Researcher: The target is ESX-1 secretion-associated protein, from bacteria. What kind of surface does the binder cover?

Modeller: A mostly helical one, lined with oily side chains and dotted with polar and charged ones. The binder is a small three-helix protein that lays its second and third helices, and a little of its first, across that surface. The verdicts on binding rest on how predicted structures score at the interface, so structures and outcomes alike are computed, not measured.

Researcher: These are the two starting sequences.
Target: MAEHITVNPAQLSALSRSYQQISTRIDGLSTIVAAAPGSAELTSALPGSRIVPAASTTCGKWSESLLAACTNIDVIAQAADALAVSALAHEHDQSAALEKLSWSR
Starting binder: SDEEEDEEIKKKSAVVIKKEKANIAALKKLGDDPELKELVEALEELVDIKEELFDESDDSLKKLRKASDNPQIRALIKTIKTATKNNLKNQAKV

Co-folded model of the target and the binder:
């Protein structure tokens, strides 16, 4: 067998799903971070506090960073899925696919 | 080298995770407000998920580099590296 790692359609698809699941989990939690008590609520309770603006700014930046991360992860998942689809098309067409399965076993 | 770049990304990821954990610990000290506790719990889960993401990306890069004579695999490697670097850049701003 020529390779330890196989670049077969099933493994590429599993890679894509793993990234998709991570993206989905981050997106769901980013909603909780975005809904965290706003600086307006805390500012009303603690007027003049320098802690409230700093905490609010940090939560906002975390939420922005998480949404950007979801976008980047989705690009990975889409690229892996596209490659998996391409590899499936080649496997369907061929005797070379049978040789690949023998190698990747 | 590619292995040196992968190790640098891994080191940067660990530094970011450690910093985020310290920030969450500081938030916990602010009090026992239920809304704050919900936020802290969500952030703790997010850090765990980010660790999973970095581990998945490190694993993927190691596996995919073994087939890097394939141009389509090289493109996927580049996509993973670019996305990981962008995520680290965005997290460093927080």
């Amino acid at each position: 067998m020529a390779e330890h790692i196989t670049v077969n359609p099933a493994q590429l698809s599993a890679l894509s799903r793993s990234y998709q699941q991570i993206s989905t989990r981050i997106d769901g939690l980013s909603t909780i971070v975005a809904a965290a008590p706003g600086s307006a609520e805390l500012t009303s309770a603690l007027p003049g506090s320098r802690i409230v603006p700093a905490a609010s700014t940090t939560c906002g930046k975390w939420s922005e960073s998480l949404l950007a991360a979801c976008t980047n992860i989705d690009v990975i998942a889409q690229a892996a899925d596209a490659l998996a689809v391409s590899a499936l098309a080649h496997e369907h067409d061929q005797s070379a696919a049978l040789e690949k399965l023998s190698w990747s076993r | 080298s590619d292995e040196e770049e992968d190790e640098e990304i891994k080191k940067k990821s660990a530094v970011v995770i450690k910093k985020e954990k310290a920030n969450i610990a500081a938030l916990k000290k602010l009090g026992d407000d239920p809304e704050l506790k919900e936020l802290v719990e969500a952030l703790e889960e997010l850090v765990d998920i980010k660790e999973e993401l970095f581990d998945e990306s490190d694993d993927s890069l190691k596996k995919l580099r073994k087939a890097s004579d394939n141009p389509q695999i090289r493109a996927l490697i580049k996509t993973i590296k670019t996305a990981t670097k962008n995520n680290l850049k965005n997290q460093a701003k927080v």
The starting binder is the first reference. Take the mutant with E20K in helix 1 and V94N in the tail. Glu20 barely reaches the target's Trp62, while Val94 rests on the target's Lys61 and Trp62. Would predicted binding suffer?

Modeller: No, it is predicted to improve, so both replacements enter the reference. Lys20 now lies against Trp62, and Asn94 keeps only Lys61. A long lysine chain probably covers the aromatic ring better than glutamate did, but the two replacements come together and their shares can't be separated.

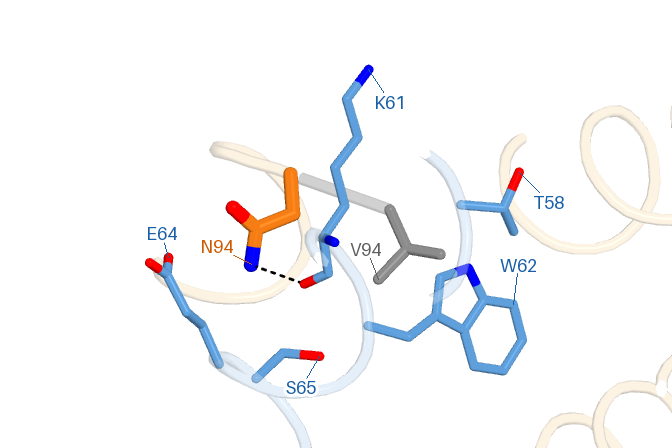
Close-up of V94N, with the old side chain gray, the new one orange and the target's Thr58, Lys61, Trp62, Glu64 and Ser65 blue. Here and below, any dashes link polar atoms that lie close in one sampled model; the text goes by what most predictions agree on, which may be fewer bonds.

Researcher: Next, L76S in helix 3. Leu76 sits against the target's Ala79, Ala80 and Leu83. Could this weaken the interaction?

Modeller: Yes, it is predicted to weaken it severely, and the reference stays. The model finds no reliable placement for this mutant, so there are no new contacts to read. Serine is small and polar, likely a poor substitute for leucine on an oily patch.

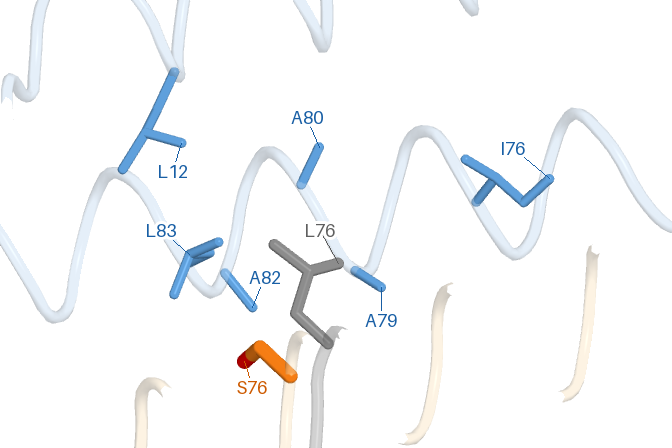
Close-up of L76S with the target's Leu12, Ile76, Ala79, Ala80, Ala82 and Leu83.

Researcher: Is L64F worth synthesizing for tighter binding? Leu64, in helix 2, touches the target's Val7.

Modeller: No, it probably binds much worse, and the reference is unchanged. The predicted pose is too uncertain to give contacts. Phenylalanine is just as oily, so its greater bulk is the likelier problem.

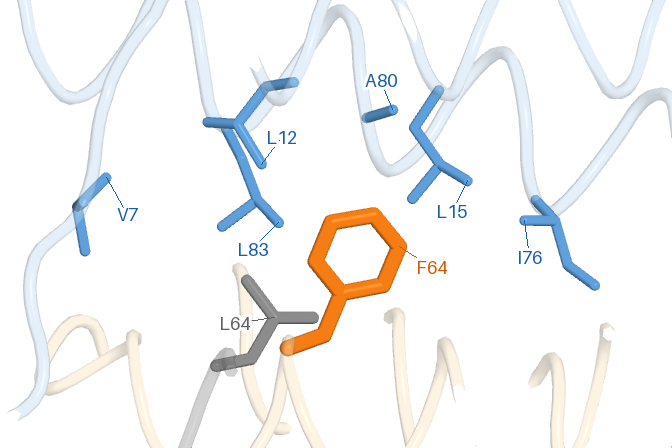
Close-up of L64F with the target's Val7, Leu12, Leu15, Ile76, Ala80 and Leu83.

Researcher: After A83D, does the binder attach better than before? Ala83 is in helix 3, against the target's Asn72 and Ile76.

Modeller: No, it is predicted to attach far less well, and A83D is dropped. The mutant has no trustworthy pose. Aspartate brings a negative charge next to oily Ile76, which is a plausible cause.

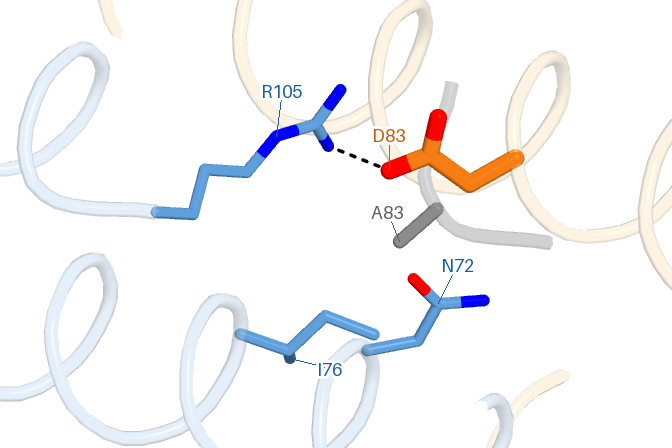
Close-up of A83D with the target's Asn72, Ile76 and Arg105.

Researcher: Now a double mutant in helix 2, L39D with L46F. Leu39 contacts the target's Val33, Ala36 and Cys59; Leu46 contacts Ile26, Leu29, Trp62 and Leu66. Would predicted binding suffer?

Modeller: Yes, severely, so neither replacement is kept. The binder can't be placed with confidence. A charge at position 39, facing oily residues, is an obvious suspect, but this mutant can't show how much L46F adds.

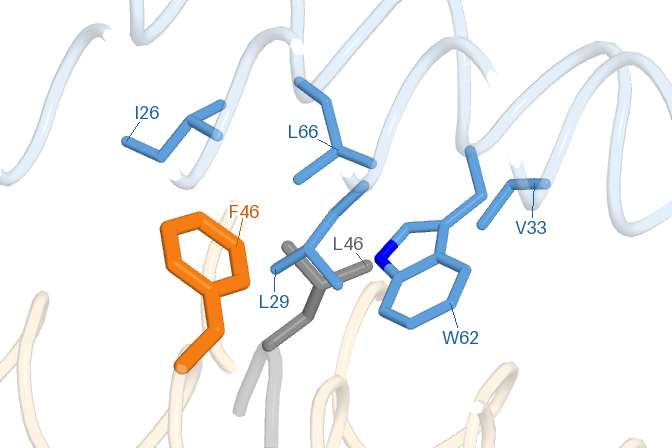
Close-up of L46F with the target's Ile26, Leu29, Val33, Trp62 and Leu66.

Researcher: K66P is also in helix 2. Lys66 only grazes the target's Glu3. Could this replacement weaken the interaction?

Modeller: Yes, it likely does, by a plain margin, and the reference stands. Pro66 has no steady contact. Elsewhere, Leu53 loses the target's Ile22 and Gln72 loses Leu83, though Ile80 gains Ala79. Proline fits poorly inside a helix, so the harm probably comes through the binder's shape.

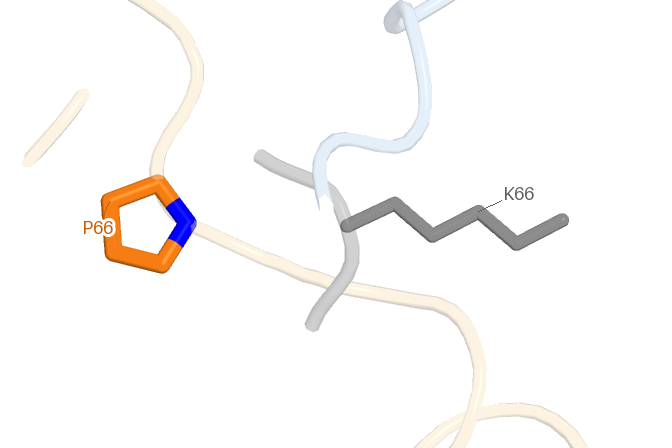
Close-up of K66P, the old binder laid onto the new pose, with no target residue close enough to be drawn.

Researcher: Is Q72Y worth synthesizing for tighter binding? Gln72, in helix 3, rests on the target's Leu83.

Modeller: No, it probably binds much worse, and glutamine stays. No dependable pose emerges, so the contacts explain nothing directly. Tyrosine's larger ring may simply not fit.

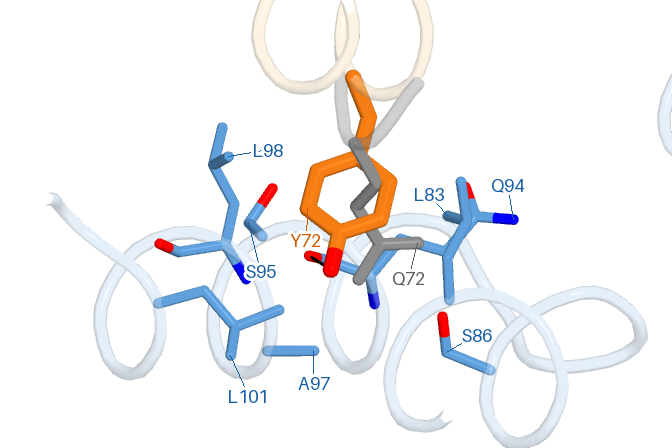
Close-up of Q72Y with the target's Leu83, Ser86, Gln94, Ser95, Ala97, Leu98 and Leu101.

Researcher: Back to Leu64 and its contact with the target's Val7. After L64Y, does the binder attach better than before?

Modeller: No, far less well by prediction, and the reference keeps Leu64. Again the pose is unreliable. Tyrosine and phenylalanine share a bulky ring, so size remains the likely objection here.

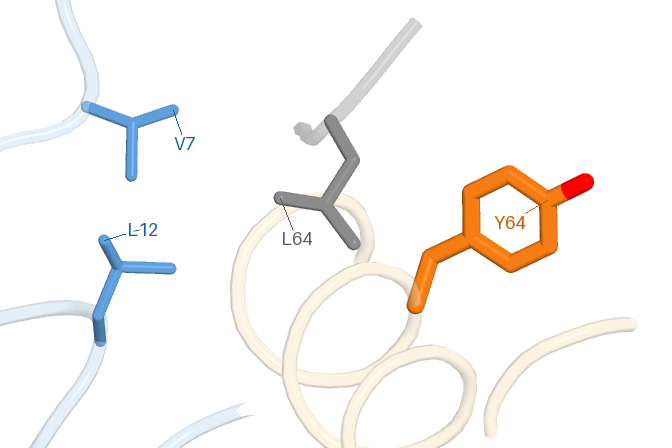
Close-up of L64Y, the variant laid onto the earlier design's pose, with the target's Val7 and Leu12.

Researcher: I73S is in helix 3, where Ile73 packs against the target's Leu83. Would predicted binding suffer?

Modeller: Yes, plainly, and the replacement is discarded. Ser73 makes no steady contact with the target, and Leu39 loses its touch on Ala36. Serine probably offers too little oily surface to replace isoleucine.

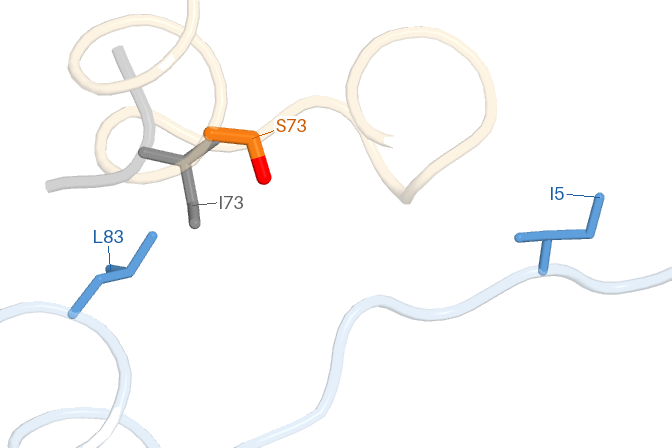
Close-up of I73S with the target's Ile5 and Leu83.

Researcher: Another double mutant: L27R in helix 1 and L76T in helix 3. Leu27 touches the target's Ala54 and Ala55; Leu76 touches Ala79, Ala80 and Leu83. Could the pair weaken the interaction?

Modeller: Yes, severely according to the prediction, and neither is carried forward. The model can't settle on a pose. Both replacements put polar groups where leucine met oily residues, which likely hurts, but the blame can't be divided between them.

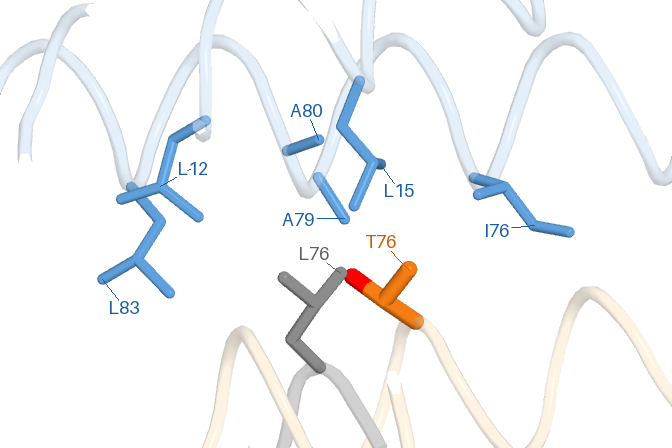
Close-up of L76T, the variant laid onto the earlier design's pose, with the target's Leu12, Leu15, Ile76, Ala79, Ala80 and Leu83.

Researcher: Is A67G worth synthesizing for tighter binding? Ala67, in helix 2, has only a marginal contact with the target's Val7.

Modeller: No, it probably binds worse, and alanine stays. Gly67 has no steady contact, and Leu36 loses the target's Ile51. Glycine makes helices more flexible, which may matter more than the small contact lost.

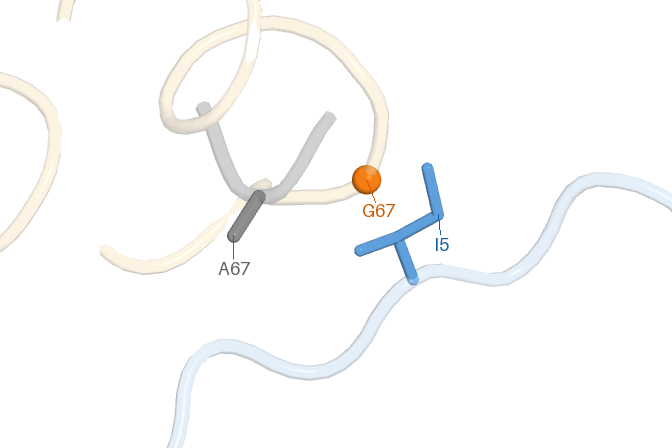
Close-up of A67G, the old binder laid onto the new pose, with the target's Ile5.

Researcher: After E56L, does the binder attach better than before? Glu56 is in helix 2, against the target's Tyr19 and Ile22.

Modeller: Yes, it is predicted to attach better, and Leu56 joins the reference. It packs on Ser18 and Tyr19. Leucine probably suits the tyrosine ring better than a charged glutamate, which would rather face water.

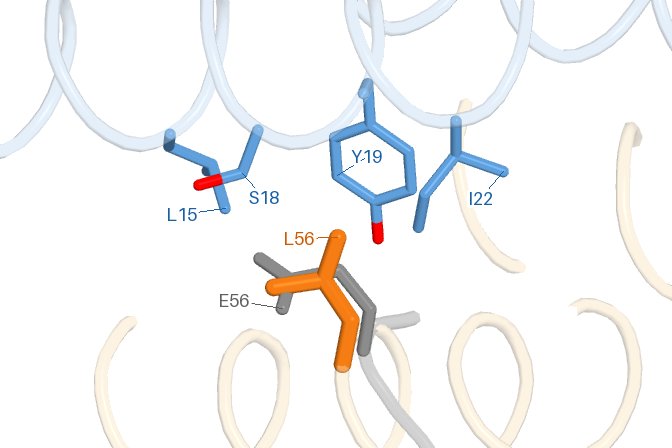
Close-up of E56L with the target's Leu15, Ser18, Tyr19 and Ile22.

Researcher: N87I is in helix 3. Asn87 packs on the target's Ala69 and Asn72 and hydrogen-bonds to Asn72. Would predicted binding suffer?

Modeller: No, it is expected to improve, and Ile87 is carried forward. It touches Ala69, Asn72 and Ile73. Its own hydrogen bond is gone, but the binder's Asn86 now makes one to Asn72, and Gln91 makes one to Ser65. The added oily contact likely outweighs the loss.

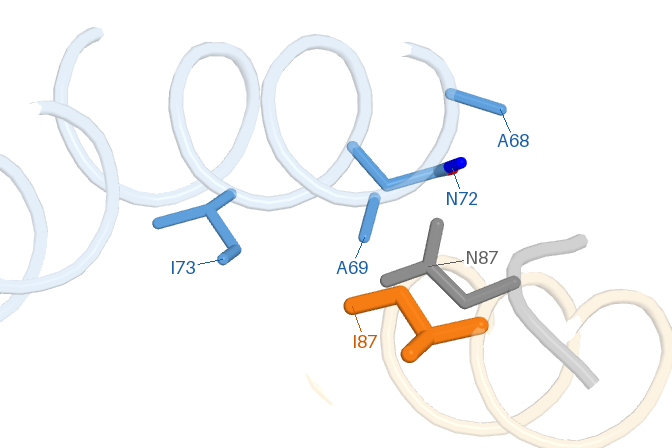
Close-up of N87I with the target's Ala68, Ala69, Asn72 and Ile73.

Researcher: Position 83 again, this time A83N. Ala83 still packs on the target's Asn72 and Ile76. Could this weaken the interaction?

Modeller: Unlikely; predicted binding stays similar, and the reference keeps alanine. Asn83 holds both contacts and adds Val75, while Ile80 loses Ile76. Asparagine is about the size of aspartate but uncharged, which suggests that charge was the trouble with A83D.

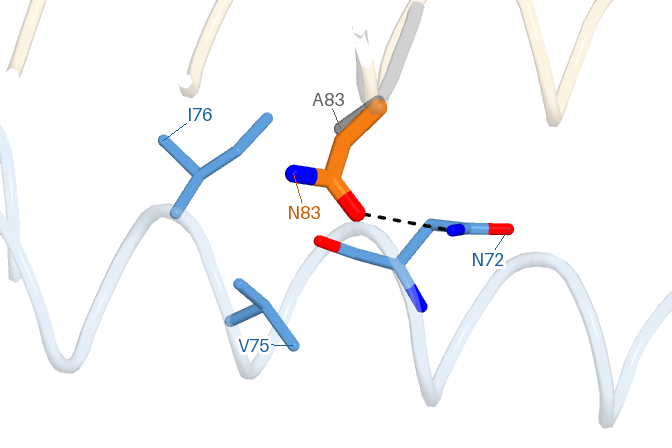
Close-up of A83N with the target's Asn72, Val75 and Ile76.

Researcher: Is A83N combined with N23Y worth synthesizing for tighter binding? Asn23, in helix 1, has no steady contact; Ala83 is as before.

Modeller: Probably not; predicted binding looks unchanged, and neither replacement is adopted. Tyr23 does pack on the target's Trp62, and Asn83 again reaches Asn72, Val75 and Ile76. But Glu35 loses Leu42 and Ile80 loses Ile76, which may offset the gain.

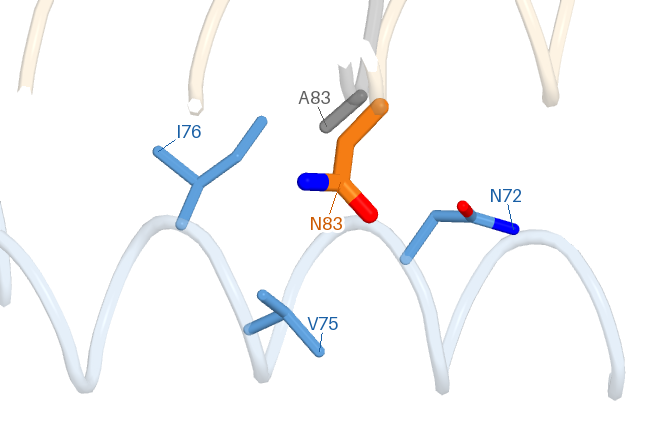
Close-up of A83N in the mutant that also carries N23Y, with the target's Asn72, Val75 and Ile76.

Researcher: After E38K, does the binder attach better than before? Glu38, in helix 2, packs on the target's Ile32.

Modeller: No, about as before by prediction, so glutamate stays. Lys38 has no steady contact. Even a reversed charge makes little difference, so this position probably contributes little.

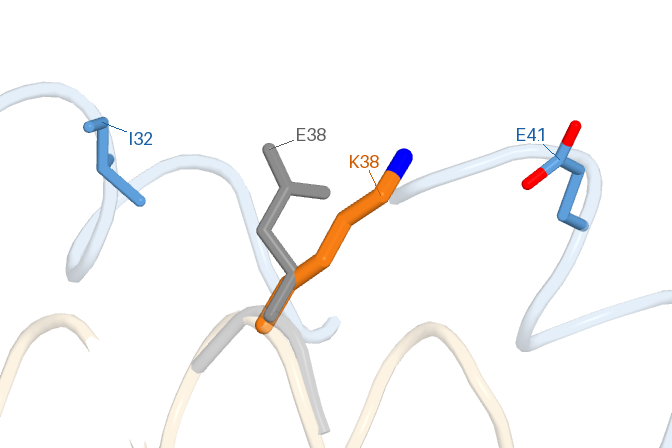
Close-up of E38K with the target's Ile32 and Glu41.

Researcher: Now L56N, at the position that became leucine. Leu56 packs on the target's Leu15, Ser18 and Tyr19. Would predicted binding suffer?

Modeller: Yes, plainly, and Leu56 stays. Asn56 gains a hydrogen bond to Ser18 and touches Ile22, but it gives up Leu15 and Tyr19. One polar contact probably doesn't repay the lost oily packing.

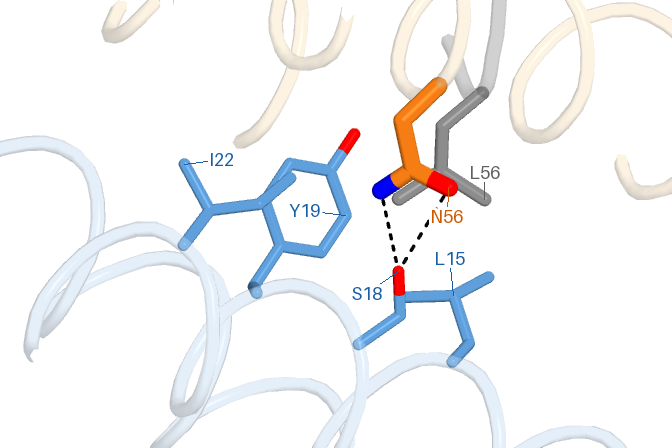
Close-up of L56N with the target's Leu15, Ser18, Tyr19 and Ile22.

Researcher: L39M comes with Q72T. Leu39, in helix 2, packs on the target's Val33, Ala36 and Cys59; Gln72, in helix 3, on Leu83. Could the pair weaken the interaction?

Modeller: Yes, it likely does, plainly, and both are rejected. Met39 trades Val33 for Ala55, and Thr72 still touches Leu83. Ile87 loses Ile73, and the backbone of Asn94 loses its hydrogen bond to Trp62. The contacts don't show which replacement is responsible.

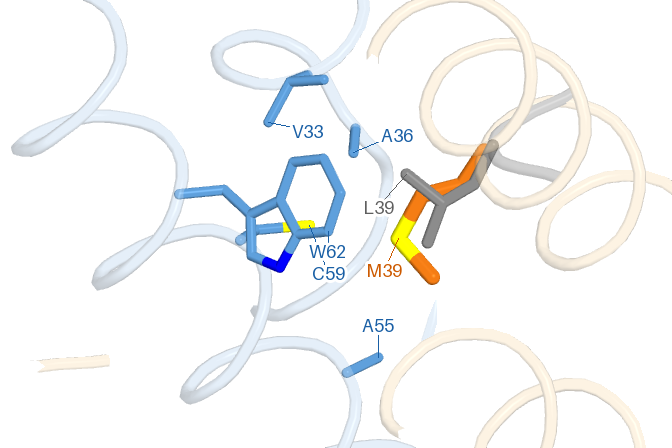
Close-up of L39M with the target's Val33, Ala36, Ala55, Cys59 and Trp62.

Researcher: Is E35A worth synthesizing for tighter binding? Glu35, in helix 2, packs on the target's Ser39, Glu41 and Leu42, and hydrogen-bonds to the backbone of Leu42, but sits close to Glu41's like charge.

Modeller: Probably not; predicted binding looks unchanged, and the reference keeps Glu35. Ala35 touches only Leu42. Losing the hydrogen bond and escaping the like charge may roughly cancel.

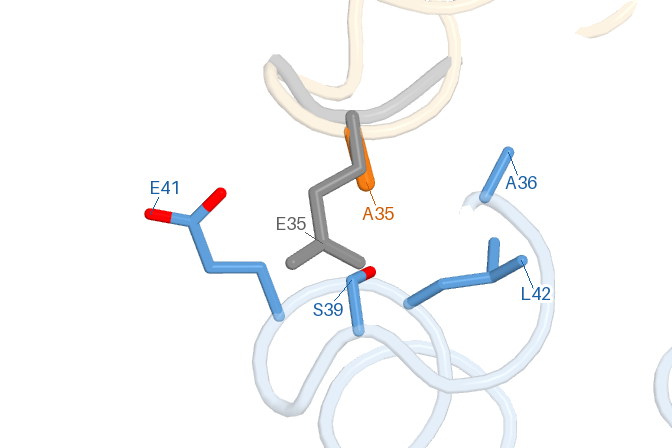
Close-up of E35A with the target's Ala36, Ser39, Glu41 and Leu42.

Researcher: Which design comes out on top?

Modeller: The reference carrying E20K, V94N, E56L and N87I, predicted to bind far better than the starting binder.
Final binder: SDEEEDEEIKKKSAVVIKKKKANIAALKKLGDDPELKELVEALEELVDIKEELFDLSDDSLKKLRKASDNPQIRALIKTIKTATKNILKNQAKN

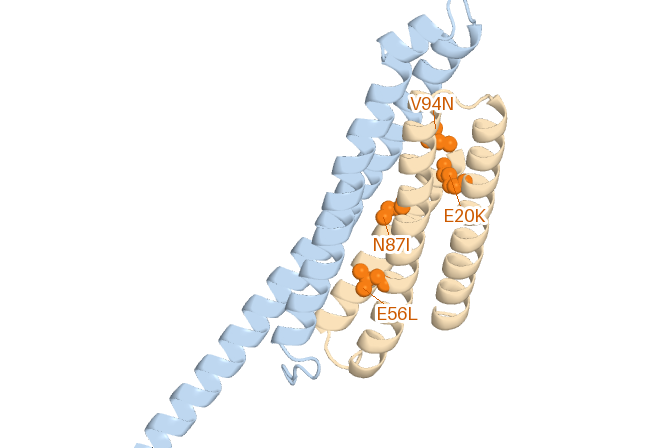
The whole final complex, target pale blue and binder pale orange, with the side chains that differ from the start as orange spheres.

Researcher: What does this target want from a binder?

Modeller: The predictions favor oily side chains on helices 2 and 3. Position 76 wants leucine: serine fails there, and threonine fails in a pair. Position 73 favors isoleucine over serine, position 56 leucine over glutamate or asparagine, and position 87 isoleucine over asparagine. Position 64 wants leucine, not a bulky aromatic ring.

Position 83 accepts alanine or asparagine but not the charge of aspartate. Leu39 and Leu46 sit on oily patches and look worth keeping, though they were changed only alongside other residues. Gln72 shouldn't become tyrosine; threonine there is unresolved. Positions 35 and 38 look tolerant, and the benefit of E20K and V94N is known only for the pair.

Avoid proline at 66 and glycine at 67, where helix 2 probably needs its shape. The salt bridge from the binder's Glu52 to the target's Arg25 persists in the final model, but no mutant tests it. Whether any of these designs really binds remains unknown.